Researcher: The site on the KTSC domain-containing protein from Variovorax poses a mixed chemical problem: its strands and loops set hydrophobic side chains beside charged ones and exposed backbone. A binder has to cover the greasy parts without leaving polar groups buried and unpaired.

The target sequence is: MNTYRTLNQATGVARTLSAQDRTVIVYRTSDERYVTASPKDPVLGTIEGVYRNGYAVRTVLTRG

The starting nanobody is: QVQLVESGGGLVQPGGSLRLSCAASGFTSDDYQDTWVRQAPGKGPEWIATINYNGRTYYADSTKGRFTISRDNAKNTLYLQMTSLKPEDTALYYCARFDYDPYIGDFIYYRGPGTQVTVSS

Modeller: Every structure and binding outcome here is computed rather than measured in an experiment. Numbering runs sequentially along each chain, not by an antibody scheme. Each design mutates the baseline, the best binder so far, and is compared with it. A mutation carries forward only if it ranks better.

Researcher: In the binder's CDR3, Y109 rests against target I47 and forms a backbone-to-backbone hydrogen bond with target V60. Does Y109V make the nanobody bind better?

Modeller: No, predicted binding stays about the same. Valine keeps both interactions and also meets target T59. Elsewhere, binder Y53 reaches target K40, while binder D106 loses its hydrogen bond to target T23. The ring seems dispensable, perhaps because backbone pairing does not need it.

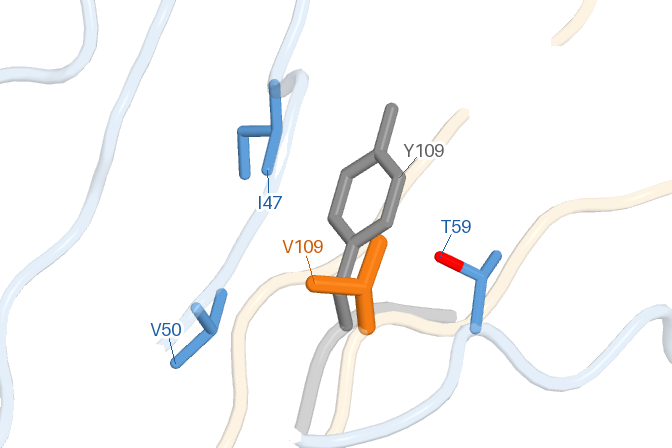
Y109V beside target I47, V50 and T59, with the old side chain gray, the new one orange and target residues blue. These views use one predicted model apiece and draw its polar contacts as dashes; some don't hold up in repeat predictions, and the text doesn't count them.

Researcher: F98, also in CDR3, lies against target I25, P39 and I47. Is F98W harmful or helpful to the complex?

Modeller: Harmful, by prediction. Tryptophan keeps those partners, reaches target V50 and hydrogen-bonds to the backbone of target P39. However, binder Q33 loses its own bond to that backbone and its packing against target V43. The larger ring may crowd its neighbours.

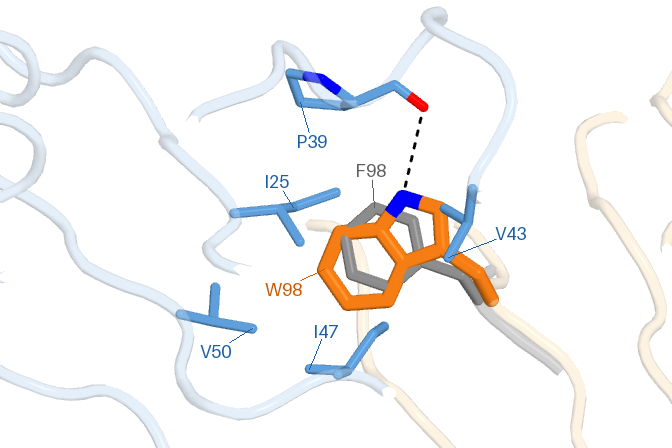
F98W among target I25, P39, V43, I47 and V50.

Researcher: CDR3 residue F107 touches target P39. Any binding benefit from F107L?

Modeller: No predicted benefit, and no harm. Leucine settles against target T23 and I25 instead. Nearby contacts reshuffle, with binder F98 trading target P39 for V43, and the gains and losses plausibly cancel.

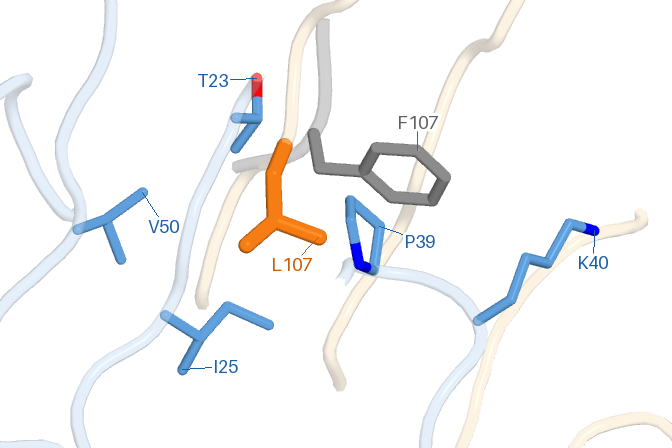
F107L with target T23, I25, P39, K40 and V50.

Researcher: Back to binder F98 and its contacts with target I25, P39 and I47. Briefly, what does F98L do to binding?

Modeller: It improves predicted binding, and this design becomes the baseline. Leucine retains the same partners, while binder T35 and T50 now nestle against target V43 and binder F107 reaches target K40. A smaller hydrophobic side chain probably lets the surrounding surfaces close together.

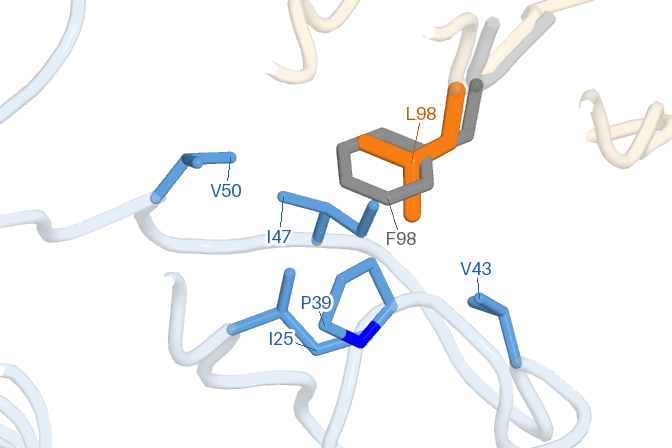
F98L among target I25, P39, V43, I47 and V50.

Researcher: In this baseline, binder Y109 contacts target I47 and T59 and pairs with the backbone of target V60. Could Y109R give a tighter hold?

Modeller: No, the predicted hold is far looser. The variant cannot be placed on the target with confidence, so there are no new contacts to interpret. One possible cause is the cost of bringing a positive charge against hydrophobic target I47.

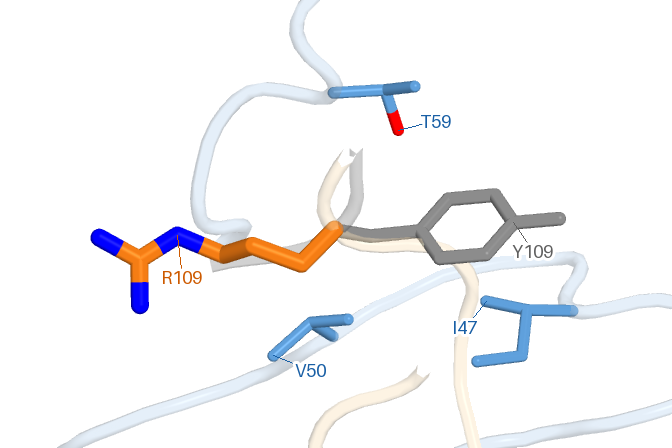
Y109R laid onto the earlier design's pose, with target I47, V50 and T59.

Researcher: Y58 in CDR2 covers target P42 and L44. Is the Y58W variant likely to gain or lose affinity?

Modeller: Likely neither; predicted affinity holds. Tryptophan covers the same residues, suggesting that tyrosine already supplies as much aromatic surface as this loop can use.

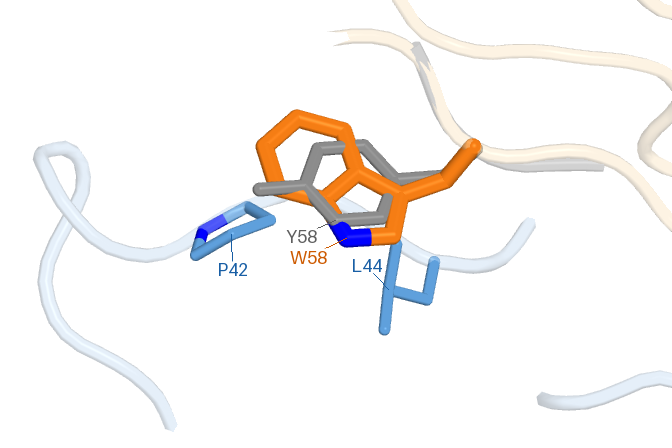
Y58W beside target P42 and L44.

Researcher: Binder F107 now leans on target P39 and K40. Does F107Y make it bind better?

Modeller: No, computed binding is about the same. Tyrosine keeps target P39 and exchanges K40 for T23. Its hydroxyl gains no hydrogen bond to the target, which may be why it adds little.

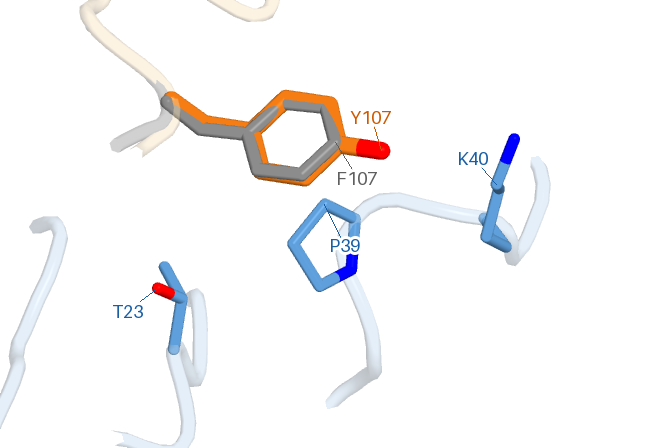
F107Y with target T23, P39 and K40.

Researcher: T35 in CDR1 sits against target V43. Does T35Y help or harm the complex?

Modeller: It is predicted to do great harm. Tyrosine reaches target I47 as well as V43, but binder L98 loses target I47, binder T50 loses its packing with target V43, and binder V37 leaves target T46. The bulky ring probably wedges apart surfaces that fit around threonine.

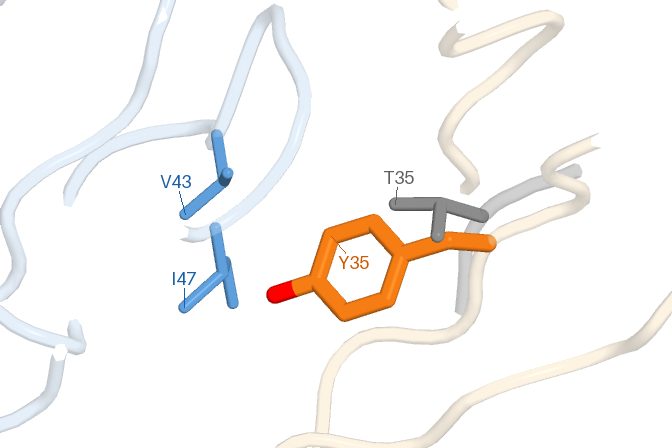
T35Y beside target V43 and I47.

Researcher: Binder L98 spans target I25, P39 and I47. Is there any benefit from L98V?

Modeller: None; it is a predicted liability. Valine retains only target I25, and binder R111 loses a backbone hydrogen bond to target T62. Valine appears too short for this patch, whereas the aromatic rings appear too bulky.

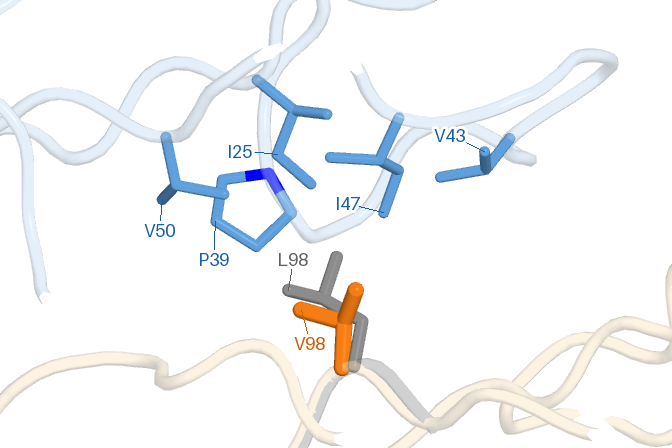
L98V among target I25, P39, V43, I47 and V50.

Researcher: Binder Y109 still lies along target I47 and T59, its backbone bonded to target V60. Could Y109K tighten the hold?

Modeller: No, the hold is expected to be much looser. As with arginine, no reliable bound arrangement emerges. Since valine is tolerated, the likely trouble is the long, positively charged side chain rather than the missing ring.

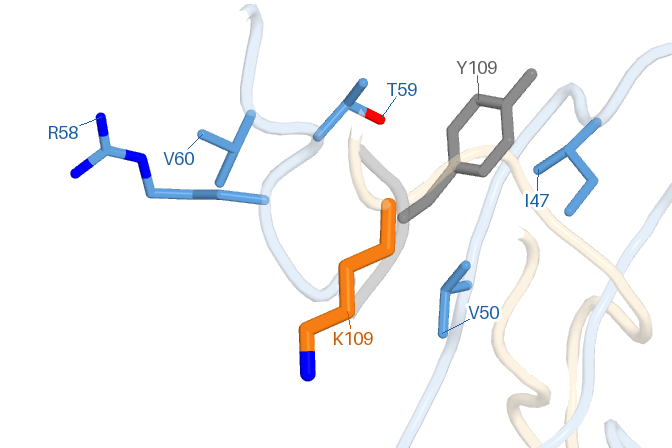
Y109K laid onto the earlier design's pose, with target I47, V50, R58, T59 and V60.

Researcher: N52 in CDR2 only grazes target P42. Would you expect N52L to gain or lose affinity?

Modeller: It is predicted to gain affinity, so N52L joins F98L in the baseline. Leucine makes fuller contact with target P42, whose nonpolar ring probably suits a hydrocarbon better than an amide. The gain comes even though binder T35 and T50 lose their packing with target V43, and binder R111 its backbone bond to target T62.

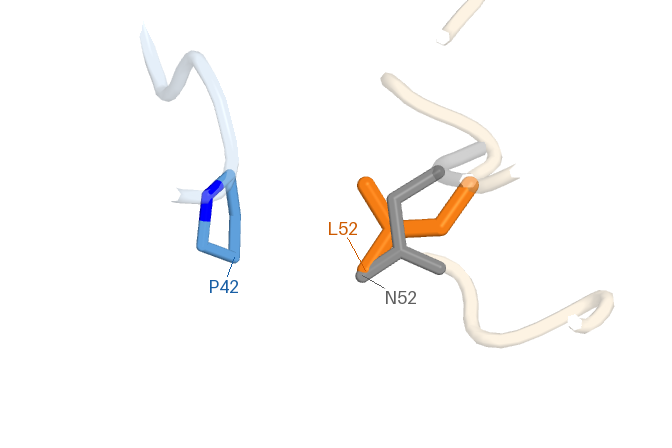
N52L beside target P42.

Researcher: Y110 in CDR3 lies across target V60 and T62. Does Y110L improve binding?

Modeller: No, the modelled binding is worse. Leucine keeps target V60 but not T62. Other contacts shift, with binder Y109 gaining a backbone bond to target R58 and binder D106 losing its bond to target T23. The broad ring may help seat CDR3 along this target segment.

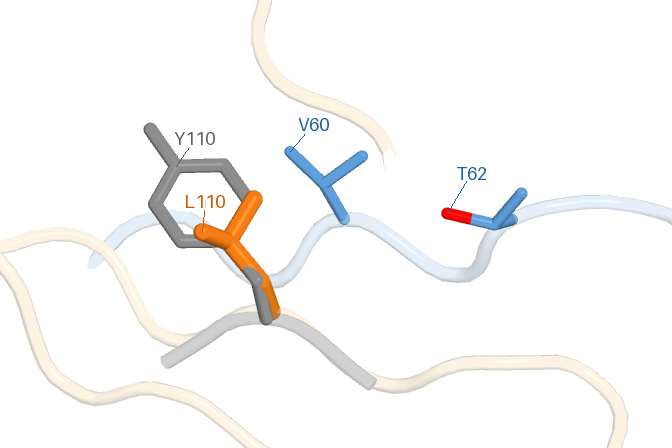
Y110L beside target V60 and T62.

Researcher: Binder F107 remains against target P39 and K40. Is F107W helpful or harmful?

Modeller: Neither; the prediction is roughly neutral. Tryptophan keeps both partners and adds target T23. With leucine and tyrosine also tolerated, this position seems roomy enough for several large side chains without rewarding one in particular.

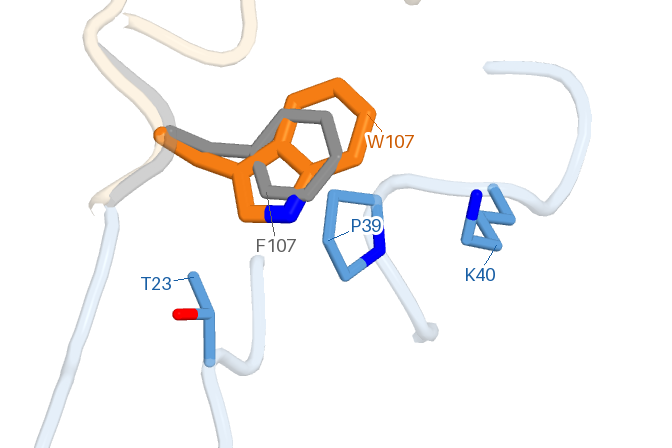
F107W with target T23, P39 and K40.

Researcher: D31 in CDR1 forms a salt bridge with target K40. Any benefit from D31E?

Modeller: No benefit or harm is predicted. Glutamate preserves the salt bridge, and the flexible lysine can presumably accommodate its extra length.

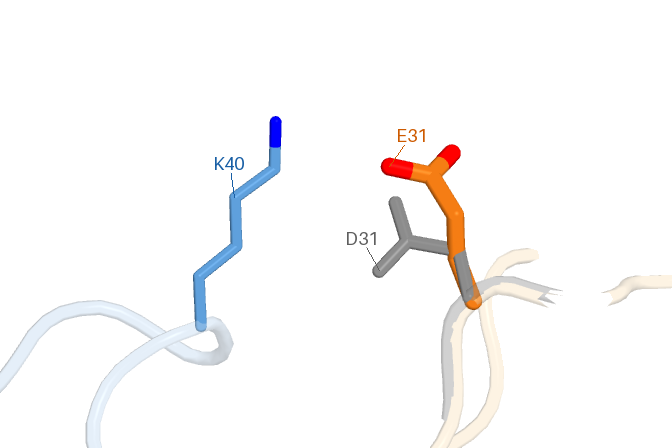
D31E beside target K40.

Researcher: Binder L98 still meets target I25, P39 and I47. In brief, how does L98E affect binding?

Modeller: It severely impairs predicted binding. Glutamate keeps only target P39, and a new contact between binder I108 and target V60 does not compensate. Stripping water from a carboxylate is costly, and these isoleucines offer no polar partner, which likely explains the drop.

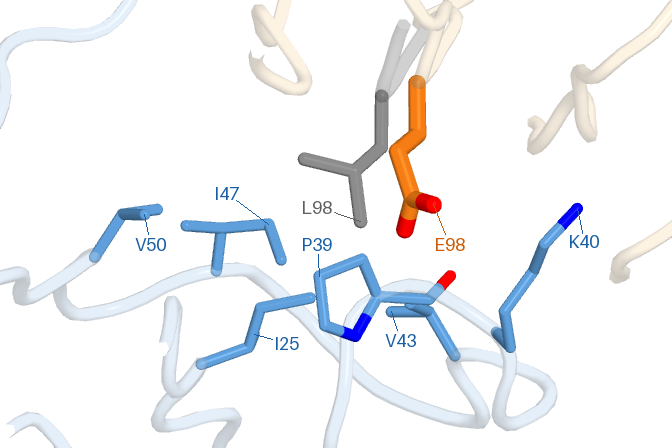
L98E among target I25, P39, K40, V43, I47 and V50.

Researcher: D106 in CDR3 hydrogen-bonds to target T23 and lies against target R52, forming a salt bridge with it. Could D106G give a tighter hold?

Modeller: Yes, the predicted hold is tighter, and the baseline becomes N52L/F98L/D106G. Glycine scarcely brushes either residue. Binder F107 gains a backbone hydrogen bond to target T23 and binder D31 adds packing against target K40, while binder L98 loses target I47. The contacts alone do not explain the gain. Glycine may let the loop adopt a more comfortable shape.

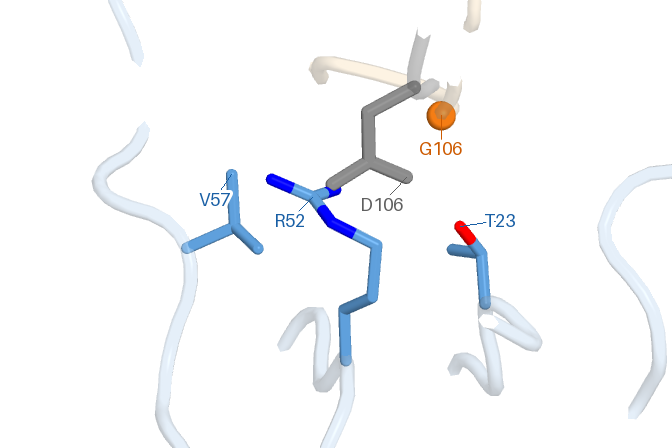
D106G with target T23, R52 and V57.

Researcher: I104 in CDR3 has only glancing contact with target R52. Is I104Y likely to gain or lose affinity?

Modeller: Likely neither; affinity is expected to hold. Tyrosine merely skims target R52 and V57. Binder G105 gains a backbone bond to target R52 as binder F107 loses its bond to target T23, possibly an even trade at the rim of the interface.

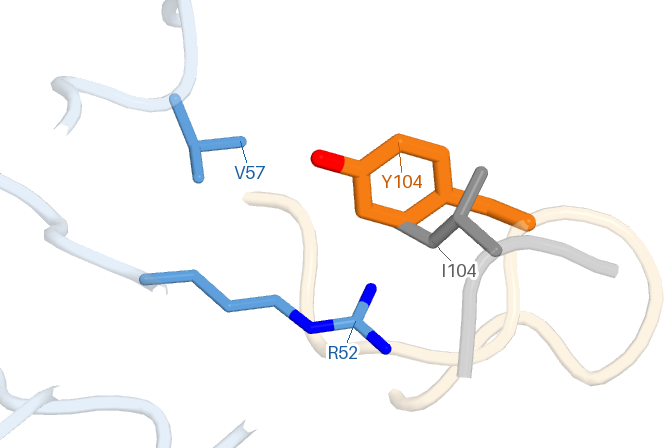
I104Y beside target R52 and V57.

Researcher: Binder Y109 keeps its contacts with target I47 and T59 and its backbone pairing with target V60. Does Y109A bind better?

Modeller: No, predicted binding stays about the same. Alanine gives up target I47 but retains T59 and the backbone bond, while binder D31 and F107 lose packing against target K40. Like valine, it suggests that the backbone matters more here than the ring.

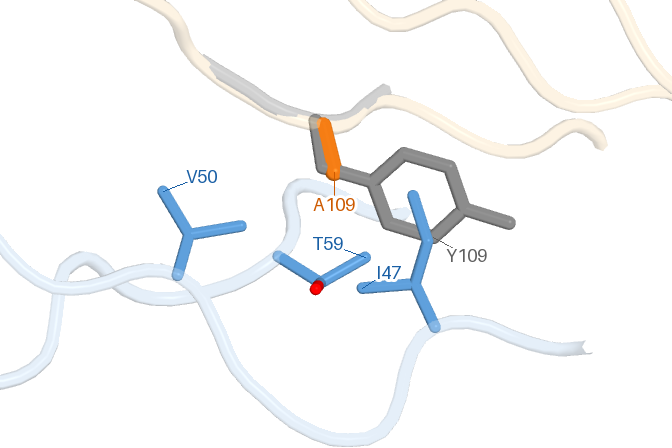
Y109A beside target I47, V50 and T59.

Researcher: Which design ranks best overall?

Modeller: N52L/F98L/D106G, whose predicted binding is far better than the start's and whose interface is modelled with confidence.

Its sequence is: QVQLVESGGGLVQPGGSLRLSCAASGFTSDDYQDTWVRQAPGKGPEWIATILYNGRTYYADSTKGRFTISRDNAKNTLYLQMTSLKPEDTALYYCARLDYDPYIGGFIYYRGPGTQVTVSS

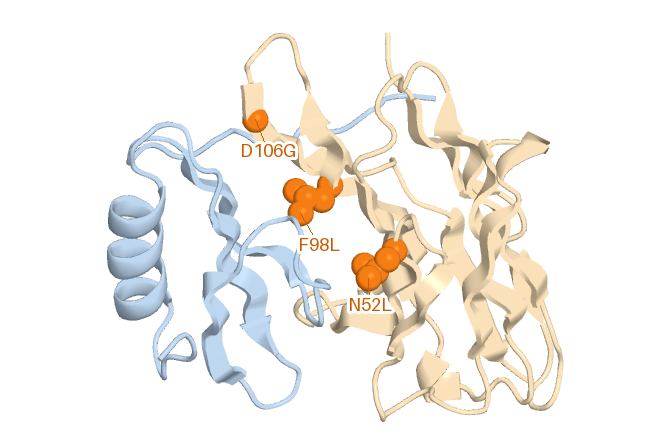
The whole final complex, with the target pale blue, the binder pale orange and the side chains that differ from the start as orange spheres.

Researcher: What does this target want from a binder?

Modeller: The predictions favor close, mostly nonpolar coverage of the target stretch from P39 to I47. Leucine is the best residue tried at binder position 98, facing target I25 and P39. Leucine at binder 52 and an aromatic ring at 58 cover target P42, while framework W47 and V37 meet target L44 and T46 respectively. Binder Q33 and T50 hydrogen-bond to the backbone of this stretch, though neither they nor the framework residues are varied here.

Along the target's tail, binder Y109 and R111 pair backbone to backbone with target V60, and tyrosine is favored over leucine at binder 110. Elsewhere on the binder, glycine beats aspartate at 106, either acid serves at 31 opposite target K40, and 107 accepts leucine or an aromatic ring.

The predictions argue against a bulky ring at binder 35, against aromatic, shorter or acidic replacements for leucine at 98, and against positive charge at 109, where small nonpolar side chains do about as well as tyrosine.